Design review of a nanobody against an RNase H type-1 domain protein

The starting design was a 118-residue nanobody that had no reliable predicted position on its target, an RNase H type-1 domain-containing protein from Platanthera zijinensis. All structures and outcomes here were computed, and none was measured in an assay.

Target sequence: MENINCSTVFPSTRYWGTNRPDRPSLSIFWCPPPLDWIKINVDGVVFPNNCAGIGVVVRNHRGDVQLVVGSGFLHWDPGQVELAALRSLRRLLSPDMLAAKCVIIEGDCKNVLEFCRTSMHRATWSDANFMAEDLSFLAELNQVMFRHIPREANRLADFCAKFGSTNDFV

Starting nanobody: QVQLVESGGGLVQAGGSLRLSCVVSGSISDDNPVGWYRQAPGKQRELVAAILDEEIKIYVDSVKGRFTISKDNAKKTVYLQMNSLKPEDTADYFCNLVDFERGYASVWGQGTQVTVSS

Predicted starting complex, target first:
Amino acid sequence: MENINCSTVFPSTRYWGTNRPDRPSLSIFWCPPPLDWIKINVDGVVFPNNCAGIGVVVRNHRGDVQLVVGSGFLHWDPGQVELAALRSLRRLLSPDMLAAKCVIIEGDCKNVLEFCRTSMHRATWSDANFMAEDLSFLAELNQVMFRHIPREANRLADFCAKFGSTNDFV
Amino acid sequence: QVQLVESGGGLVQAGGSLRLSCVVSGSISDDNPVGWYRQAPGKQRELVAAILDEEIKIYVDSVKGRFTISKDNAKKTVYLQMNSLKPEDTADYFCNLVDFERGYASVWGQGTQVTVSS
Repeated sequence: MENINCSTVFPSTRYWGTNRPDRPSLSIFWCPPPLDWIKINVDGVVFPNNCAGIGVVVRNHRGDVQLVVGSGFLHWDPGQVELAALRSLRRLLSPDMLAAKCVIIEGDCKNVLEFCRTSMHRATWSDANFMAEDLSFLAELNQVMFRHIPREANRLADFCAKFGSTNDFV
Repeated sequence: QVQLVESGGGLVQAGGSLRLSCVVSGSISDDNPVGWYRQAPGKQRELVAAILDEEIKIYVDSVKGRFTISKDNAKKTVYLQMNSLKPEDTADYFCNLVDFERGYASVWGQGTQVTVSS
């Protein structure tokens, strides 16, 4: 049981101004999507005082950032916060983004991504349940893929979620 | 206790450059993001740029390509290099550090005024 919650934040032990040894680098890189696709990285964080944030980053095949969003609110449940990041896409995607050949949605919370994947394909999807309506915009996409990635490959979205928790930005 | 002190503001003609400095004092992890904000008279404070490290930076659209954020951990300083300044960049500039170790509270500096004349 190595992960206790999605997007749980643990403080660094490194401090400003201290003498720092060279650190070994384990490089896990974010990879750009193919031509005419876009990749959306999402993250949600919850801190002990129930200060929560979401981050959303949209990048094209060259890695150019097309959208970056950080937004904060109060919440206690990391899974619901990560889901809120996905729901926010409903209002954030432009017509050009909706026209992409494929939208890859990546995050570091496997359970939330799997929930979204199964919700699109189960028999109750057509019933327009509360959850289906919140994610119904996904049907407007030509193709969507969900990909679980390690936190180290999701650094920009994680930064946006952390910084957005107290300082909204678009 | 963490404190932030800004400097480097002043009066400059349009098209000119300024470099703002934000000195971080006190003991705090270098994993805490630092941002530059600005507030023009009668307007809400808005983000300009933020940095965690040299690989993780963000800028608002109105300053992309003109402003560069950087940090020097040994000097405990975050810089905002502002080039090609425009009159609409006139504002009080504040640095902010988000201290997630202490309840995720924001720590603000006192601000430094930037005035860009036409």

Residues are numbered sequentially along each chain, without an antibody numbering scheme. Every mutation was made in the binder.

Step 1 changed proline 33 to alanine in CDR1. The short version: likely far better binding. The nanobody now took a defined position, with Ala33 against target Phe159 and Phe163, which lie a turn apart on one helix. Removing the proline ring may have freed the backbone to settle against this aromatic surface. This variant became the running best.

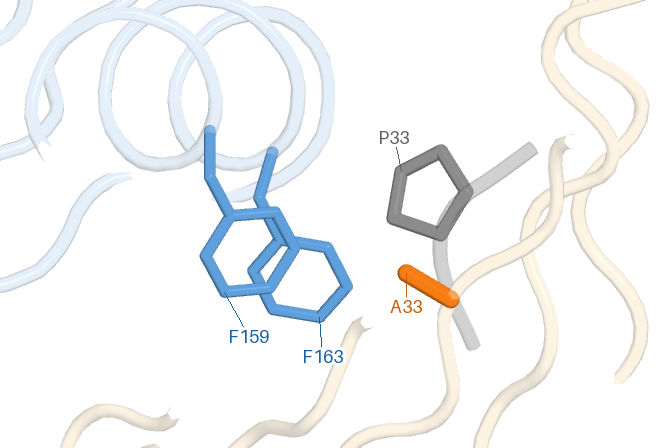
Proline 33 to alanine beside target Phe159 and Phe163, with the old side chain gray, the new one orange and target residues blue. Here and below, any dashes link polar atoms that lie close in one sampled model; a bond that most other predictions lack is treated as absent in the text.

Step 2 modeled aspartate 53 to glutamate and lysine 57 to leucine in CDR2, with tyrosine 104 to isoleucine in CDR3, and the set appeared to impair binding severely. Asp53 had formed a salt bridge with target Arg155, Lys57 had grazed target Leu156, and Tyr104 had rested on target Phe47 and Pro48. The variant could not be placed reliably, and no single mutation could be blamed.

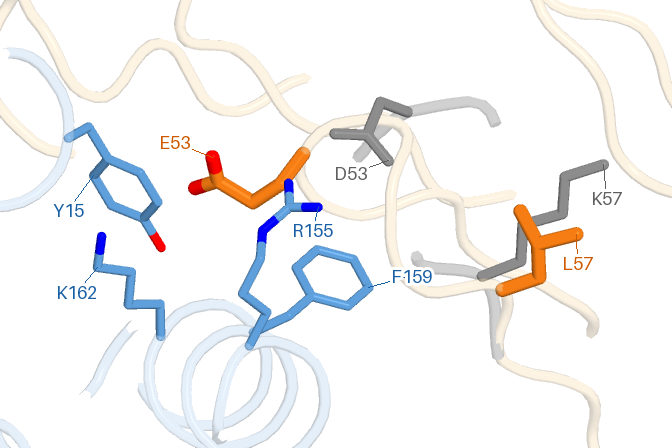
Aspartate 53 to glutamate and lysine 57 to leucine, overlaid on the earlier pose near target Tyr15, Arg155, Phe159 and Lys162.

Step 3 looked at lysine 57 to threonine alone. The predicted call was greatly reduced binding. The defined pose disappeared, although Lys57 had only brushed target Leu156. So light a contact did not explain the loss.

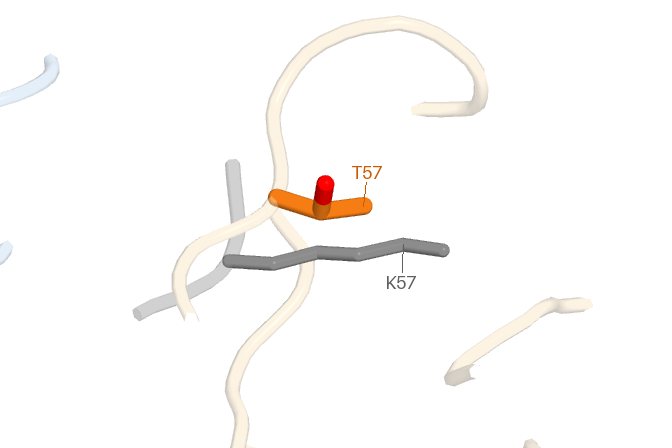
Lysine 57 to threonine, with no target residue close enough to draw.

Step 4 put isoleucine 51 to tryptophan, leucine 52 to tyrosine and isoleucine 58 to phenylalanine into CDR2: likely a far poorer binder than the running best. Ile51 had just reached target Phe159, Leu52 had pressed against it, and Ile58 had nestled among target Val68, Phe159 and Phe169. No dependable pose remained. Three larger aromatic side chains may have crowded a patch already covered by aliphatic ones.

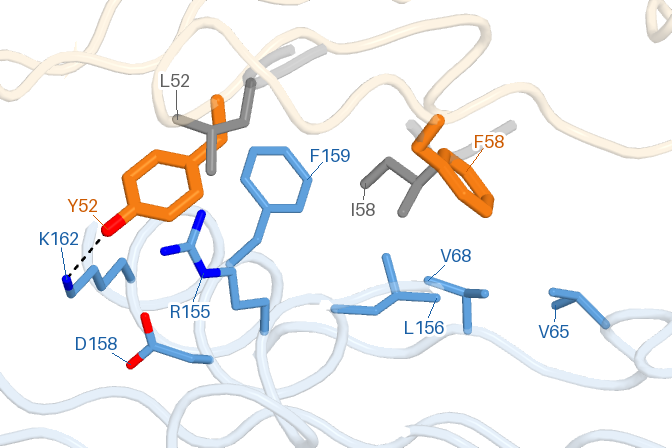
Isoleucine 58 to phenylalanine and leucine 52 to tyrosine, with target residues including Val68, Arg155 and Phe159.

Step 5 evaluated phenylalanine 100 to tyrosine in CDR3. This binder was predicted to bind far more weakly than the running best. Phe100 had lain against target Lys162, whereas the variant had no settled position. The contacts did not show why one added hydroxyl cost so much.

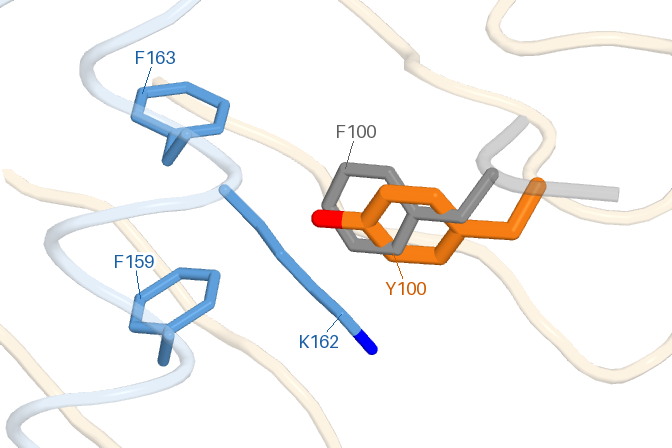
Phenylalanine 100 to tyrosine, overlaid on the earlier pose near target Phe159, Lys162 and Phe163.

In the step 6 variant, with glutamate 55 to tyrosine, isoleucine 56 to tyrosine and glutamate 101 to isoleucine, predicted recognition of the target was far poorer. In CDR2, Glu55 had paired with target Arg155, and Ile56 had covered target Arg155, Leu156 and Phe159. Glu101 in CDR3 had no consistent partner. Placement became uncertain, possibly through the lost charges or the extra bulk against the helix.

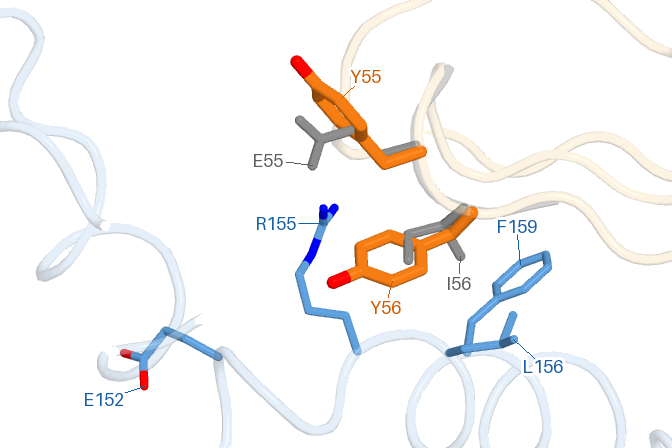
Isoleucine 56 and glutamate 55 to tyrosine, overlaid on the earlier pose near target Glu152, Arg155, Leu156 and Phe159.

The short version for step 7, leucine 52 to phenylalanine, was likely far worse binding. Both side chains lay against target Phe159, so keeping that contact was not enough. The rigid ring may have been too large to fit well there.

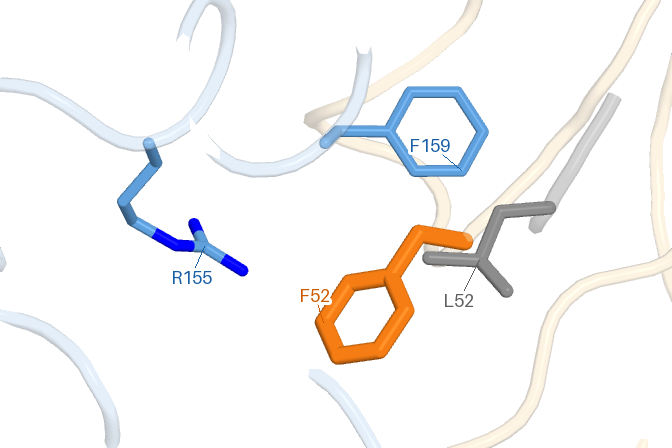
Leucine 52 to phenylalanine beside target Arg155 and Phe159.

Modeled in step 8 were leucine 52 to asparagine, valine 98 to isoleucine and phenylalanine 100 to tyrosine, which together appeared to enhance binding. Asn52, polar but shaped much like leucine, stayed on target Phe159. Ile98 in CDR3, one carbon larger than valine, kept target Phe163 and also reached target Thr166. Tyr100 stayed on target Lys162. Elsewhere, binder Glu54 took over the salt bridge to target Arg155 from binder Asp53 and Glu55, and binder Val78 met target Trp16.

All three mutations joined Ala33 in the running best. None could be credited separately, but Tyr100 had been very costly alone, so its effect evidently depended on the accompanying changes.

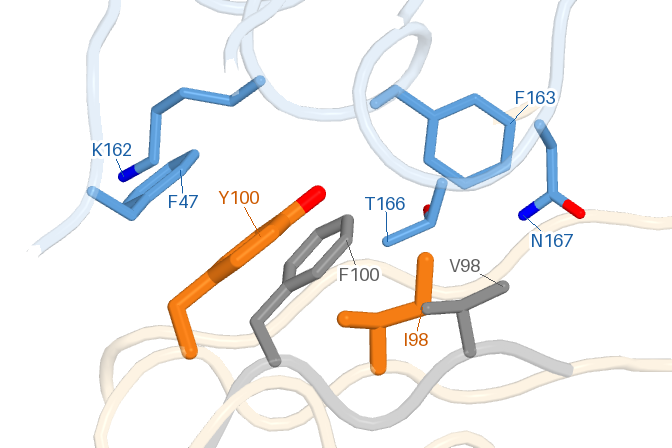
Phenylalanine 100 to tyrosine and valine 98 to isoleucine, with target Phe47, Lys162, Phe163, Thr166 and Asn167.

Step 9 examined glutamate 55 to glycine, and the predicted call was reduced binding. Neither residue held a lasting target contact. The losses came in CDR1, where binder Ile28 and Asp30 gave up backbone hydrogen bonds to target Trp16 and Arg14, respectively, and Asp30 no longer rested on that arginine. Glycine's flexibility may have unsettled the neighboring loop, though the contacts did not establish the link.

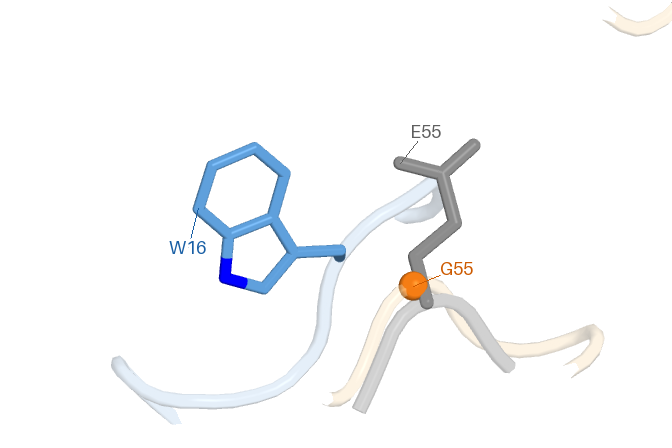
Glutamate 55 to glycine, shown with target Trp16.

Step 10 brought asparagine 32 to serine, isoleucine 56 to tyrosine and isoleucine 58 to proline: likely a much poorer binder than the running best. Asn32 had only skimmed target Trp16, but the two isoleucines had together covered target Arg155, Leu156, Phe159, Cys160 and Phe169. The variant found no reliable pose. Proline may have distorted the strand, and Tyr56 had now appeared in two poor variants, though never alone.

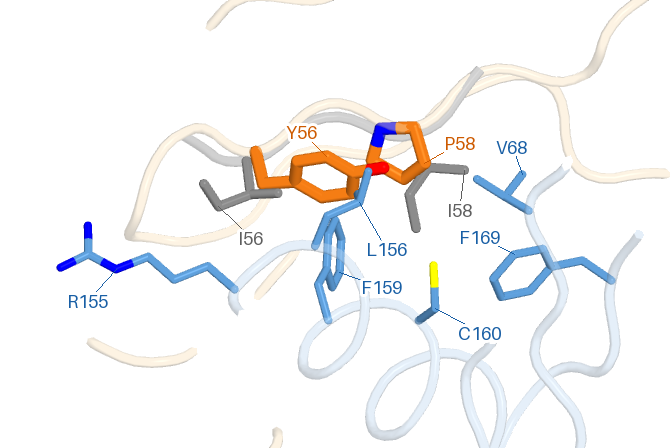
Isoleucine 56 to tyrosine and isoleucine 58 to proline, overlaid on the earlier pose near target residues including Leu156, Phe159 and Phe169.

Step 11 evaluated glycine 103 to aspartate in CDR3. This binder was expected to bind more weakly than the running best. Neither residue consistently touched the target, so the cost may have come from added charge or from restricting a loop shape that glycine allowed.

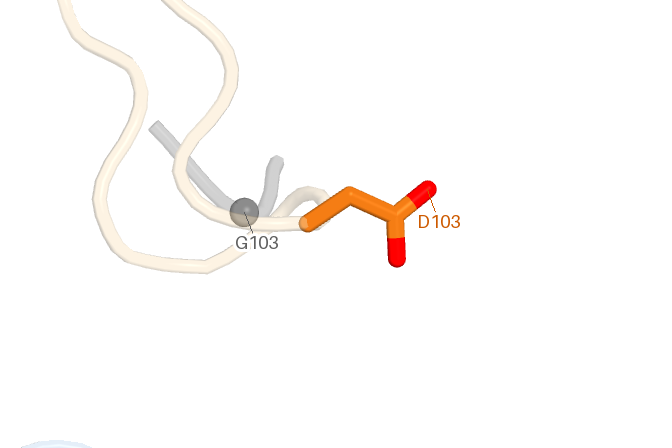
Glycine 103 to aspartate, with no target residue near enough to show.

In the asparagine 52 to isoleucine variant of step 12, computed recognition was far poorer. Asn52 had sat on target Phe159, and with isoleucine the pose became uncertain. Leucine and asparagine both branch one carbon farther from the backbone than isoleucine does, which suggested that shape mattered more here than hydrophobicity.

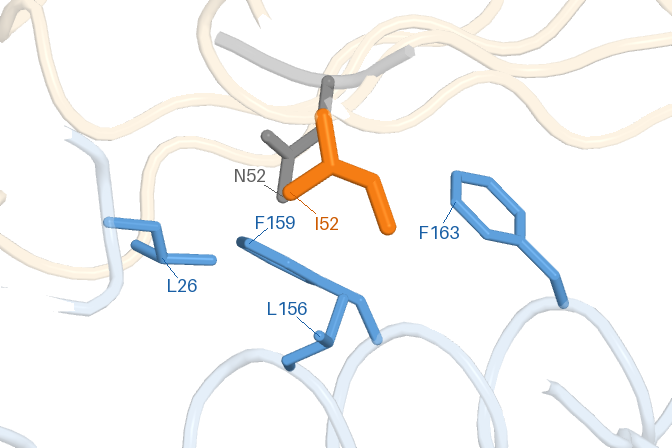
Asparagine 52 to isoleucine among target Leu26, Leu156, Phe159 and Phe163.

For step 13, alanine 33 to isoleucine, the short version was likely worse binding. Ile33 still met target Phe159 and Phe163, but binder Tyr37 lost its contact with the latter. Binder Ile58 traded target Cys160 for Phe163, and binder Tyr100 gained a hydrogen bond to the backbone of target Lys162. The larger side chain seemed to force a less favorable arrangement on its neighbors, and Ala33 stayed.

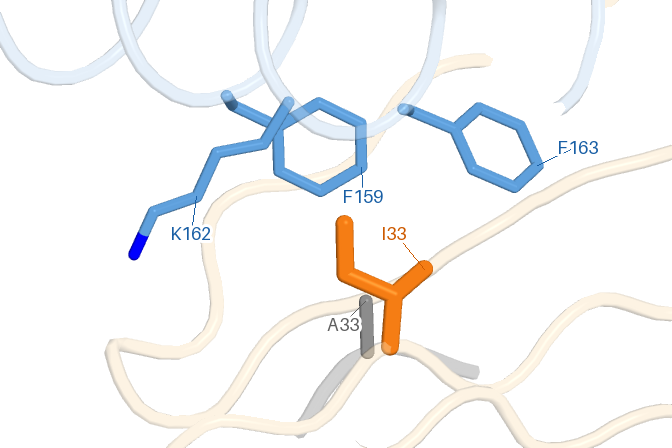
Alanine 33 to isoleucine beside target Phe159, Lys162 and Phe163.

Step 14 modeled asparagine 32 to tyrosine, lysine 57 to threonine and tyrosine 104 to valine, and the combination appeared to enhance binding. Where Asn32 had hardly reached target Trp16, Tyr32 lay against it and formed a hydrogen bond, as a ring with a polar group can. The compact Val104 kept tyrosine's contact with target Phe47 and added target Cys51 and Thr166. Thr57, like the lysine, only grazed target Leu156 and Phe159, while binder Lys71 lost its contact with target Trp16.

All three mutations entered the running best. The new contacts at 32 and 104 were plausible contributors, but neither was isolated. Thr57, very damaging alone in step 3, was at least tolerated in this setting.

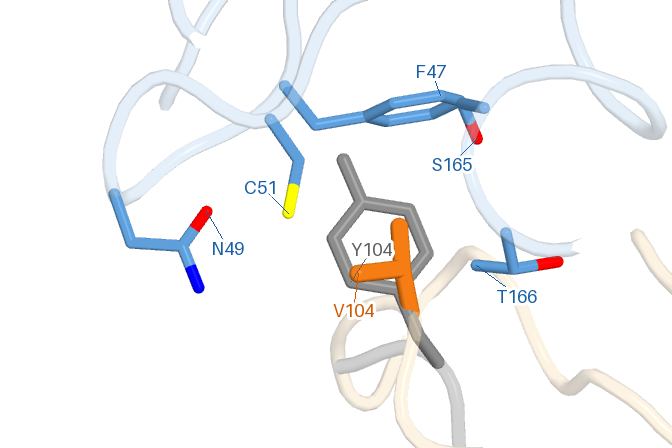
Tyrosine 104 to valine, with target Phe47, Asn49, Cys51, Ser165 and Thr166.

Step 15 looked at arginine 102 to leucine in CDR3. The prediction was sharply reduced binding. Arg102 had no regular partner on the target, yet the variant could not be placed with confidence. The contacts left this unexplained.

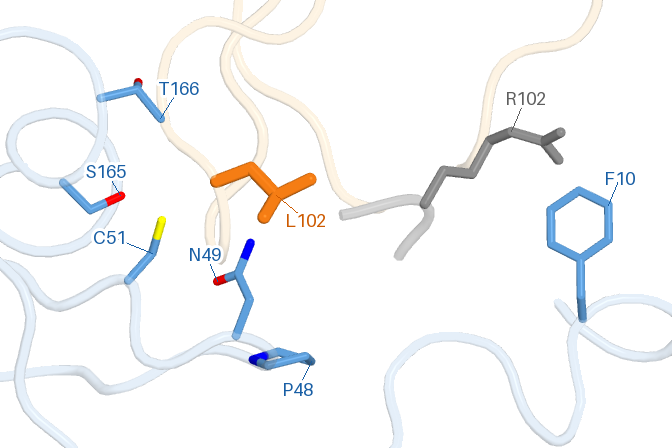
Arginine 102 to leucine, overlaid on the earlier pose near target residues including Phe10, Pro48 and Asn49.

Step 16 combined glutamate 55 to glycine, isoleucine 56 to leucine and valine 104 to phenylalanine: likely on par with the running best. Leu56 retained target Arg155, Leu156 and Phe159, Phe104 retained target Phe47, Cys51 and Thr166, and position 55 still had no stable contact. Binder Ile58 gained target Phe163, while binder Asp30 lost its salt bridge to target Arg20 and binder Ala33 lost target Phe159. The hydrophobic replacements may have been neutral or may have offset a cost from glycine. The set was not carried forward.

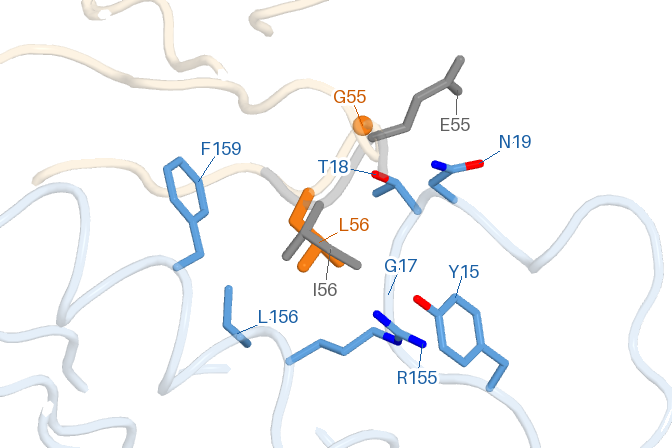
Isoleucine 56 to leucine and glutamate 55 to glycine, with target residues including Tyr15, Arg155, Leu156 and Phe159.

The best design overall came from step 14 and carried Tyr32, Ala33, Asn52, Thr57, Ile98, Tyr100 and Val104. It was predicted to bind far better than the start, with a confidently modeled interface.

Final nanobody: QVQLVESGGGLVQAGGSLRLSCVVSGSISDDYAVGWYRQAPGKQRELVAAINDEEITIYVDSVKGRFTISKDNAKKTVYLQMNSLKPEDTADYFCNLIDYERGVASVWGQGTQVTVSS

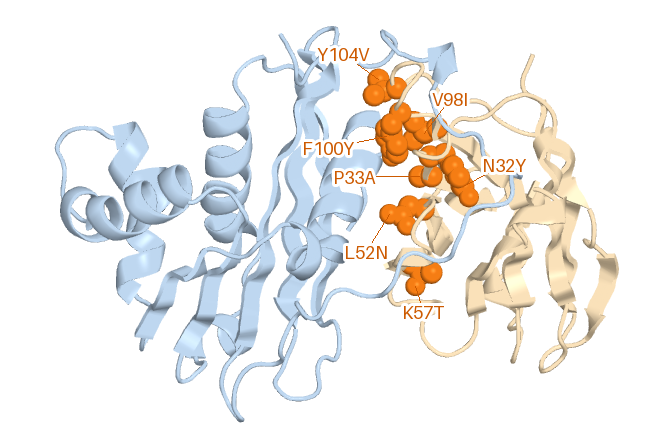
The final complex, with the target pale blue, the binder pale orange and side chains that differ from the start as orange spheres.

The predictions favored a binder that covered target Phe159 and Phe163 closely without crowding them. That meant a small alanine at binder position 33, asparagine or leucine at 52, and aliphatic side chains at 56, 58 and 98, supported by binder Tyr37, Leu47 and Ala50. In CDR3, they favored an aromatic ring at 100 against target Lys162 and a hydrophobic residue at 104 against target Phe47, Cys51 and Thr166. A second contact area lay on the target loop around Trp16, held by backbone hydrogen bonds from binder Ile28 and Asp30 and by the ring of binder Tyr32. Acidic residues at binder positions 30 and 31 paired with target Arg20 and Lys162.

The predictions disfavored proline or isoleucine at binder position 33, phenylalanine or isoleucine at 52, and the combinations that put aromatics at 56 or 58 or proline at 58. They also favored keeping binder Glu55, Arg102 and Gly103, despite their lack of steady contacts. Tyr100 and Thr57 were favored only within combinations, so the predictions gave no support for introducing either alone.